Mutating a nanobody against a DUF192 protein

The target is a DUF192 domain-containing protein from Burkholderiales.

Target sequence: MVGVALAPLRLHRALSFKARLLGLHARPRLSPEQGLWLYPCRAVHTFGLAYDIDVVFLDAGLRVLKVHASLGPGRMAFCLRASSVVELHGGYCMGNPYYSNAIRQALVE

Starting nanobody: QVQLVESGGGLVQAGGSLRLSCAASGSISNVVAMGWYRQAPGKQRELVAAISNSGKIRYADSVKGRFTLSRDNAKNTVYLQMNSLKPEDTAVYYCNVNADRAYWGQGTQVTVSS

Predicted structure:
């Protein structure tokens, strides 16, 4: 990686049915260095949120399938091929060219 | 597969202007943003300006009001108009396409003399 400032990323894991259903609604607004990983998951929504988020759909190998940068409130997104979804602070992906590496590192730990 | 062709750097006196351009070619899926980063000696590469595929533009605070980013969607090309240049703008400027991975140009030197 060239010398771009790497924004550290910590991913909370939403693995139970209840955690995946509640998503970000059960949490304070994500800081720029925090995200939520939903597994298994192929669809998310932003109903009831008052802010934009970034949504990243991943396949089983944690490769990026689809990105919704700055998905606004009251929207839905899905990806049939996805095994999981990462929800990030709105604008994270636009501001971090190595966002896919950061996600992978956070999940492999 | 993906090629980034940069042009427009050089030497200019303080208060002057330069226009950088970057054409992206090849097949790129899931483009999040295109834009410019810069790196001065001894510093980390920092965002200068970027435009998302939805048209949202973001500037570093240090360049707001002086730099203007624009995009020609038909040509997959971004332009950075740099006005009112200052010596602290001296850096290597890198074109970036941010997608499923980061793509970078080779960089172009911009030197602003006082």
């Amino acid at each position: 990686m060239v010398g771009v400032a790497l924004a550290p990323l910590r991913l909370h894991r939403a693995l139970s049915f209840k955690a995946r259903l509640l998503g970000l609604h059960a949490r304070p607004r994500l800081s720029p260095e925090q995200g939520l990983w939903l597994y298994p998951c192929r669809a998310v929504h932003t109903f009831g949120l008052a802010y934009d988020i970034d949504v990243v759909f991943l396949d089983a190998g944690l490769r990026v399938l689809k990105v919704h940068a700055s998905l606004g409130p009251g929207r839905m997104a899905f990806c049939l091929r996805a095994s999981s979804v990462v929800e990030l602070h709105g604008g994270y992906c636009m501001g971090n060219p190595y966002y896919s590496n950061a996600i992978r590192q956070a999940l492999v730990e | 597969q993906v090629q980034l062709v940069e042009s427009g750097g050089g030497l200019v006196q303080a208060g002057g202007s330069l226009r950088l351009s970057c054409a992206a070619s090849g097949s790129i899926s899931n483009v999040v943003a295109m834009g410019w980063y810069r790196q001065a000696p001894g510093k980390q590469r920092e965002l200068v300006a970027a435009i998302s595929n939805s048209g949202k533009i973001r500037y570093a605070d240090s360049v707001k009001g002086r730099f203007t980013l624009s995009r020609d969607n038909a040509k997959n090309t971004v332009y950075l108009q740099m006005n009112s240049l200052k010596p602290e703008d001296t850096a290597v400027y890198y074109c970036n396409v941010n997608a499923d991975r980061a793509y970078w140009g080779q960089g172009t030197q911009v030197t602003v003399s006082s």

All structures and binding outcomes here are computed, and none has been checked by experiment.

1. Problem: How does the nanobody mutant p.Asn98Arg stack up against the starting design, our first reference? Solution: Far behind it in predicted binding. In CDR3, Asn98 hydrogen-bonds to the backbone of target Cys93 and rests against target Pro97 and Tyr99. With arginine, no reliable binding pose emerges, perhaps because the long, charged side chain cannot fit.

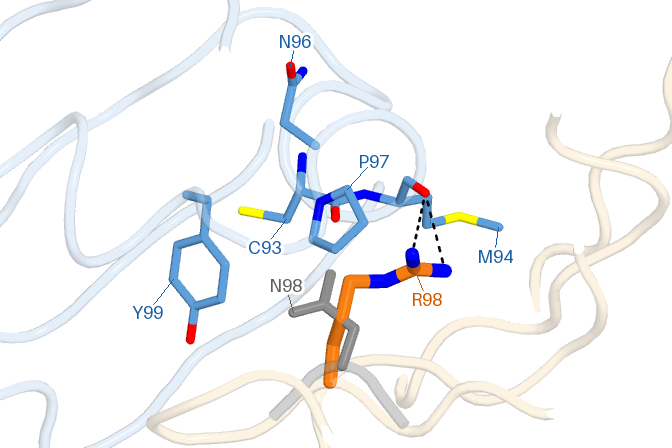
p.Asn98Arg near target Cys93, Pro97 and Tyr99, with the old side chain gray, the new one orange and target residues blue. In every panel, a dashed line is a polar contact in that particular model; a bond that most other predictions lack is treated as absent in the text.

2. Problem: What effect does p.Asn96Leu have on binding? Solution: A neutral one, by prediction. Asn96 in CDR3 only grazes target Pro97, while leucine settles against its nonpolar ring. Binder Ala50 gains contact with target Met94, but binder Gln44 loses target Ala5. The reference stays.

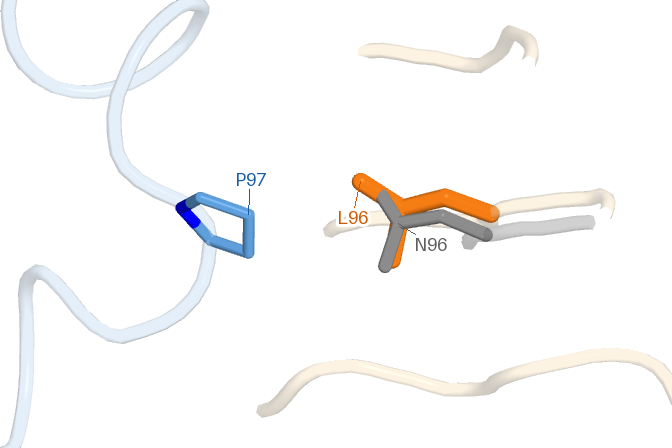
p.Asn96Leu beside target Pro97.

3. Problem: Is p.Asn96Trp predicted to bind more strongly? Solution: No, it appears weaker. The light touch on target Pro97 gives way to a complex that cannot be modelled with confidence. Since leucine is tolerated, tryptophan may simply be too bulky.

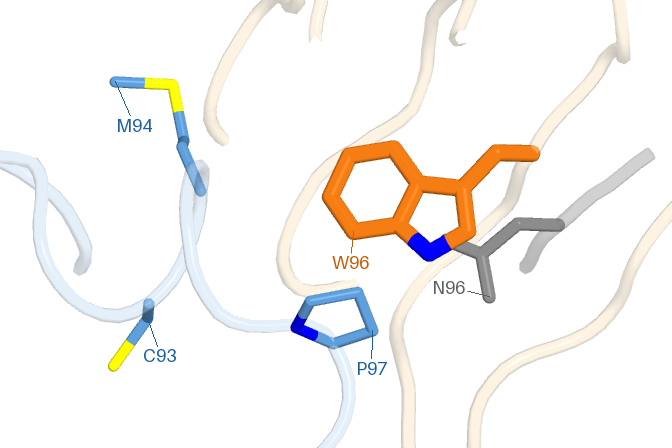
p.Asn96Trp with target Cys93, Met94 and Pro97.

4. Problem: How does p.Asn30Arg + p.Asn98Ser compare with the reference? Solution: It is predicted to be ahead, and becomes the new reference. In CDR1, Arg30 trades a hydrogen bond to the backbone of target Leu65 for a brush with Val64 and Leu65. Ser98 keeps target Pro97 but gives up the Cys93 bond. Elsewhere, binder Ser52 and Asn53 gain bonds to the backbone of target Ala69, and binder Ala50 meets target Met94. Better seating of CDR2 may explain the gain, though this mutant cannot separate the two mutations.

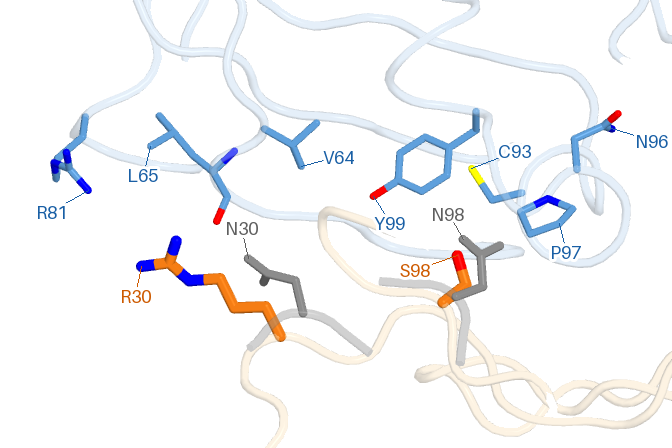
p.Asn30Arg + p.Asn98Ser with target Val64, Leu65, Cys93, Pro97 and Tyr99.

5. Problem: What does p.Asn96Leu do in this new background? Solution: Predicted binding improves, and the mutation is carried forward. Leucine again turns a glancing contact with target Pro97 into nonpolar packing, while binder Val32 loses target Tyr99. The same mutation was neutral earlier, so its value seems to depend on the surrounding sequence.

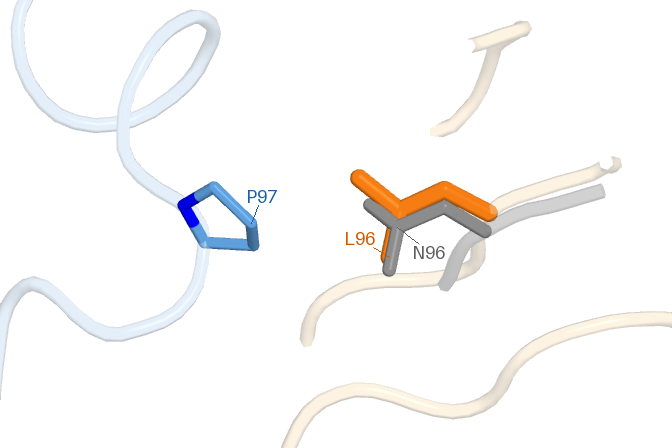
p.Asn96Leu next to target Pro97.

6. Problem: Should we expect p.Ser52Asn + p.Arg58Asp to bind more tightly? Solution: No, it is predicted to bind far more weakly. In CDR2, Asn52 bonds to target Ser70 instead of the Ala69 backbone. Asp58 still touches target Met94 but loses arginine's bond to the Gly91 backbone, which a short, acidic side chain is poorly equipped to replace. Either mutation could be responsible.

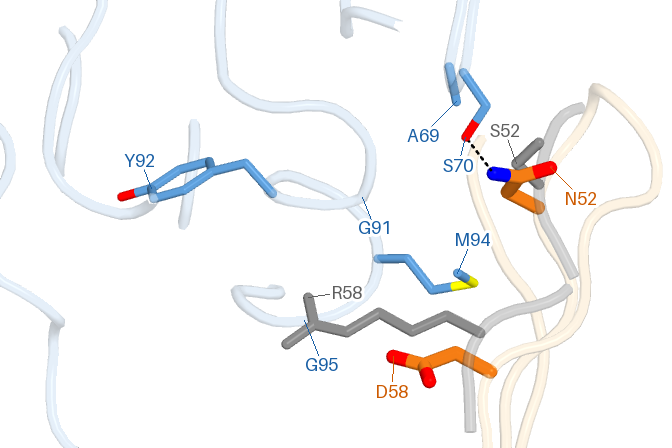
p.Ser52Asn + p.Arg58Asp with target Ala69, Ser70, Gly91 and Met94.

7. Problem: Where does the reversion p.Arg30Asn stand against the reference? Solution: Behind it in predicted binding. Asparagine restores the bond to the backbone of target Leu65, but the binder's framework Tyr37 loses its bonds to the backbone of target Met94 and Gly95. Arg30 therefore helps in this background despite its faint contact, possibly by influencing how the whole nanobody sits.

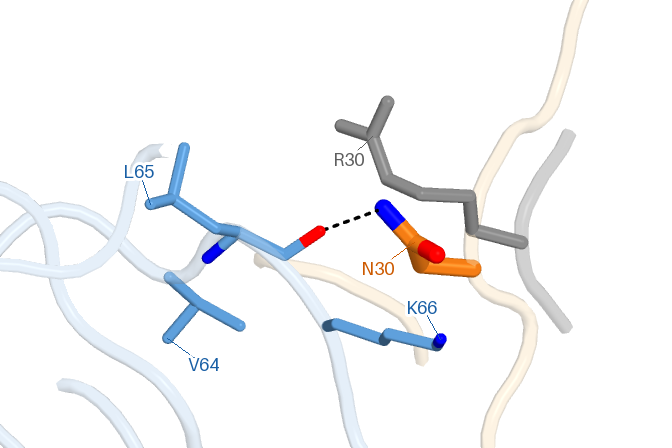
p.Arg30Asn with target Val64, Leu65 and Lys66.

8. Problem: How does p.Val32Arg affect binding? Solution: Very unfavourably, according to the prediction. Val32 in CDR1 lies against target Val67, and with arginine the nanobody finds no convincing placement. A charge is probably unwelcome at this hydrophobic contact.

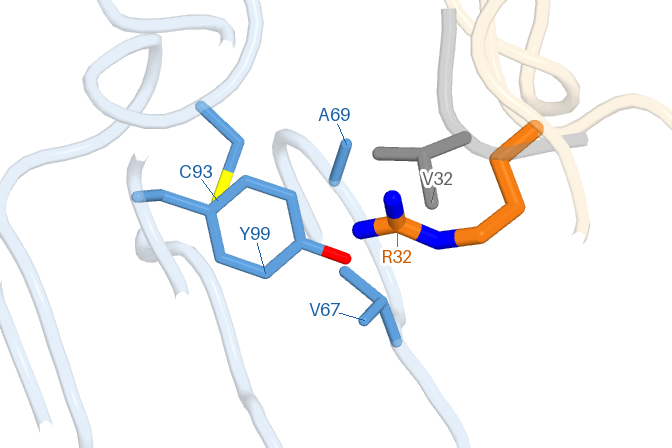
p.Val32Arg laid onto the earlier design's pose, with target Val67, Ala69, Cys93 and Tyr99.

9. Problem: Is p.Ser54Glu predicted to bind more strongly? Solution: Yes, and it becomes the reference. Ser54 in CDR2 bonds to the backbone of target Ala69. Glutamate instead bonds to target His68 and lies along His68, Ala69, Ser70 and Leu71. Its greater reach, tipped with a hydrogen-bond acceptor, seems to suit this stretch.

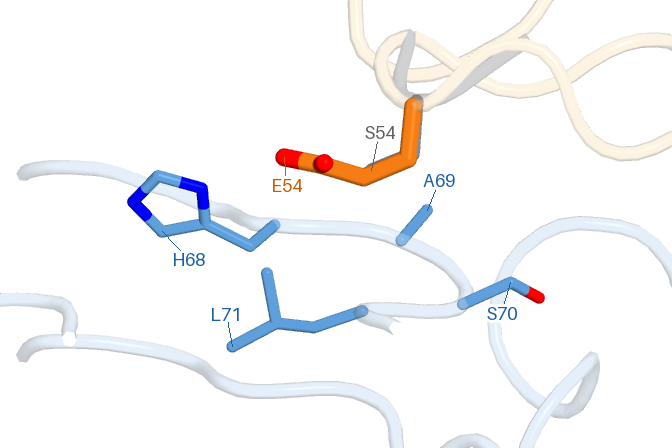
p.Ser54Glu with target His68, Ala69, Ser70 and Leu71.

10. Problem: How does p.Glu54Phe + p.Lys56Asn measure up? Solution: Its predicted binding falls far behind the reference. Phe54 cannot keep the bond to target His68 and only skims the surface, while neutral Asn56 forfeits lysine's salt bridge to target Asp52. Binder Ser52 also lets go of target Ala69. These polar losses plausibly add up, but each mutation's share is unknown.

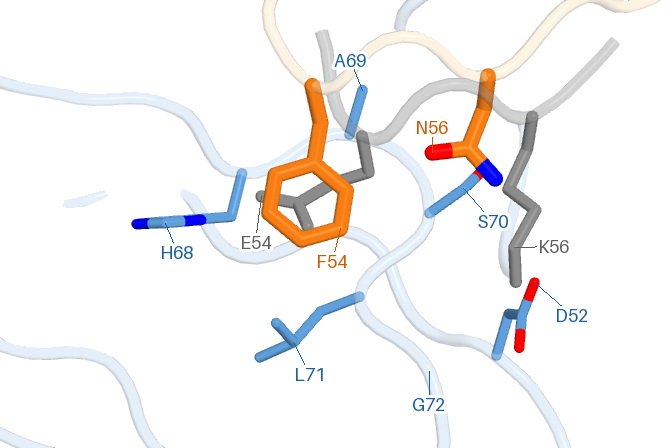
p.Glu54Phe + p.Lys56Asn with target Asp52, His68, Ala69 and Ser70.

11. Problem: What is the effect of p.Arg30Ile? Solution: Predicted binding suffers. Isoleucine sits more closely against target Val64 and Leu65 than arginine does, and the binder gains contacts with target Met94 and Tyr99. The contacts do not explain the decline.

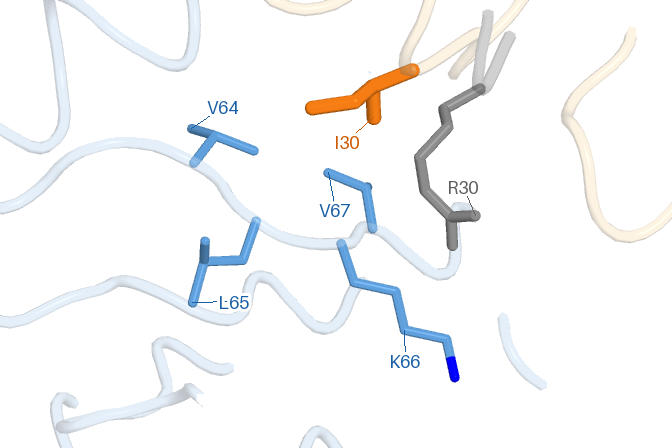
p.Arg30Ile with target Val64, Leu65, Lys66 and Val67.

12. Problem: Does p.Ala33Gly strengthen predicted binding? Solution: No, it weakens it greatly. Ala33 in CDR1 just reaches target Met94, whereas glycine makes no lasting contact, and binder Arg58 loses Met94 too. That is a steep price for a methyl group, so glycine's flexibility may be unsettling the loop.

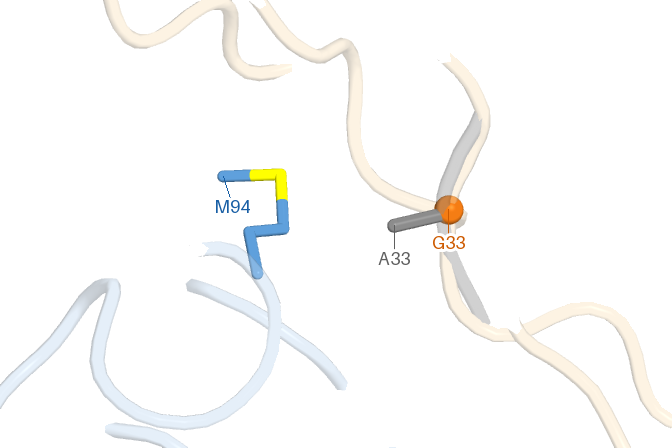
p.Ala33Gly beside target Met94.

13. Problem: How does p.Ser98His fare against the reference? Solution: It trails in predicted binding. Serine lightly touches target Pro97 and Tyr99, while histidine presses on both and bonds to the Pro97 backbone. Those contacts do not account for the loss, although the earlier arginine result also suggests limited room here.

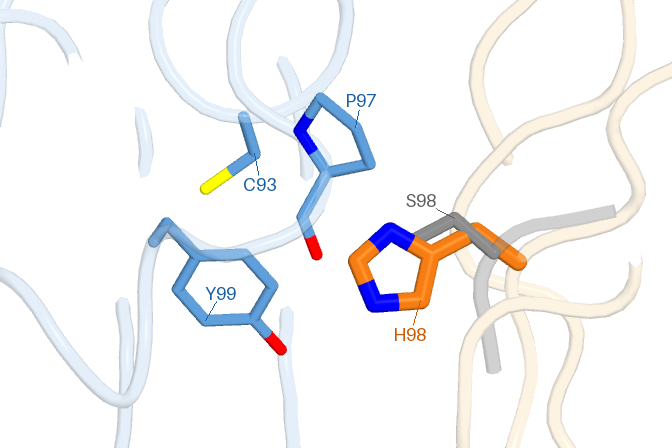
p.Ser98His with target Cys93, Pro97 and Tyr99.

14. Problem: What does p.Val32Phe + p.Glu54Trp do to binding? Solution: The predicted effect is unfavourable. Phe32 reaches beyond target Val67 to Ala69, Cys93 and Tyr99, but Trp54 keeps only packing against target His68. Binder Ser52 and Asn53 lose their bonds to the target backbone, suggesting that one or both rings displace CDR2.

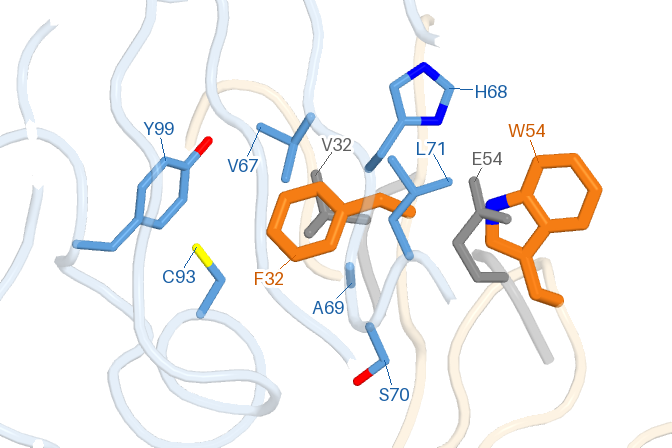
p.Val32Phe + p.Glu54Trp with target Val67, His68, Ala69, Cys93 and Tyr99.

15. Problem: Is p.Ser98Thr expected to bind more strongly? Solution: No, it appears comparable, and the reference keeps serine. Threonine rests against target Tyr99, which serine only brushes, and the backbone of binder Ala99 gains a bond to that tyrosine. Another small polar residue seems acceptable here.

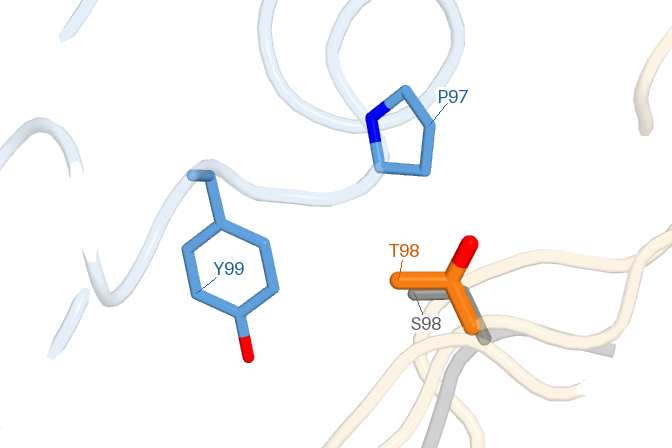
p.Ser98Thr with target Pro97 and Tyr99.

16. Problem: How does p.Arg58Asn + p.Ala102Arg stack up? Solution: Far behind the reference in predicted binding, with no dependable pose. In the reference, Arg58 engages target Gly91 and Met94, and Ala102 in CDR3 sits against target Tyr98. Lost reach at 58, crowding at 102, or both could be the cause.

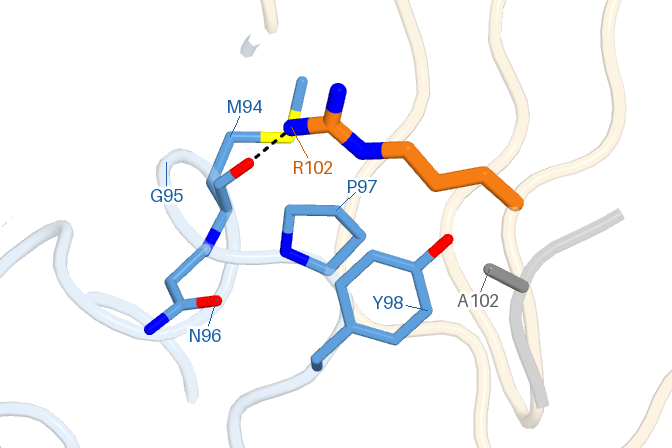
p.Ala102Arg with target Met94, Pro97 and Tyr98.

17. Problem: What effect does p.Ala50Gly + p.Glu54Arg have? Solution: Predicted binding suffers badly. Gly50 in CDR2 retains little of alanine's contact with target Met94. Arg54 covers the same stretch as glutamate, but loses the bond to target His68 and brings a positive charge near target Arg75. Lost packing and repulsion are both plausible causes, and a new salt bridge from binder Arg58 to target Asp52 does not compensate.

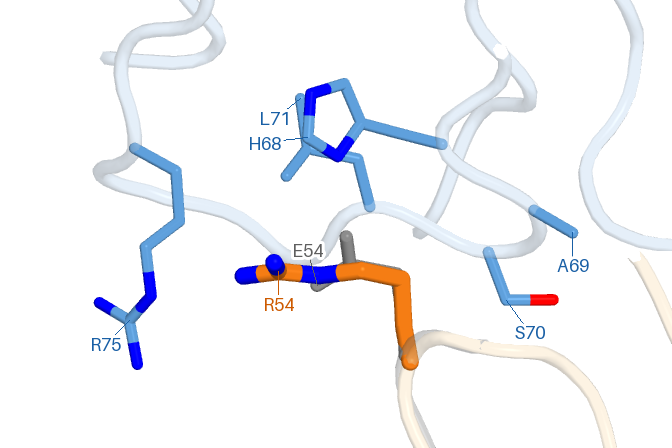
p.Glu54Arg with target His68, Ala69, Ser70, Leu71 and Arg75.

18. Problem: Is p.Val32Tyr predicted to bind more tightly? Solution: No, it appears weaker. Tyrosine keeps valine's contact with target Val67 and adds Cys93 and Tyr99, while binder Arg30 gains a bond to the backbone of target Leu65. The contacts offer no clear reason, though every mutant with a larger residue at 32 fares worse.

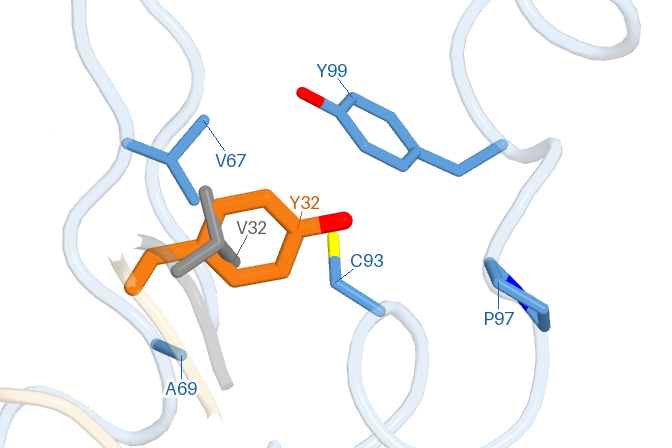
p.Val32Tyr with target Val67, Cys93 and Tyr99.

The best design overall is mutant 9, which carries p.Asn30Arg + p.Ser54Glu + p.Asn96Leu + p.Asn98Ser. It has a confidently modelled interface and is predicted to bind far better than the starting nanobody.

Final sequence: QVQLVESGGGLVQAGGSLRLSCAASGSISRVVAMGWYRQAPGKQRELVAAISNEGKIRYADSVKGRFTLSRDNAKNTVYLQMNSLKPEDTAVYYCLVSADRAYWGQGTQVTVSS

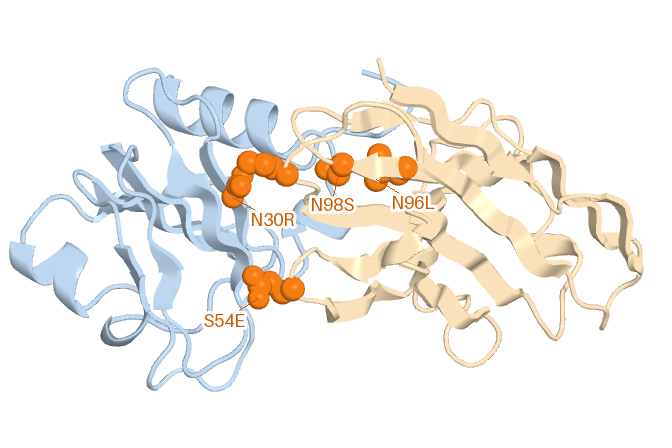
The whole final complex, with the target pale blue, the binder pale orange and the side chains that differ from the start as orange spheres.

What does this target want from a binder? The predictions favor a polar CDR2 matched to the target's stretch from Val67 to Leu71, with binder Ser52 and Asn53 bonding to its backbone and Glu54 reaching its His68. They also favor keeping long, basic side chains nearby: Lys56 for target Asp52, and Arg58 for target Gly91 and Met94.

Nonpolar contacts work best with aliphatic side chains: Val32 on target Val67, Ala33 and Ala50 near target Met94, Leu96 on target Pro97, and Ala102 on target Tyr98. Binder position 98 suits serine or threonine, and position 30 prefers arginine, for unclear reasons. The framework residues Tyr37, Gln44, Arg45 and Trp104, never mutated here, together hold the target's N-terminus and its region around Pro97.

The predictions argue against arginine or aromatic rings at binder positions 32 and 98, tryptophan at 96 and glycine at 33. Aromatic or positive residues at 54 also look unpromising, though they appear only in double mutants. Extra contacts alone are a poor guide, since several mutants touch more of the target yet are predicted to bind less well.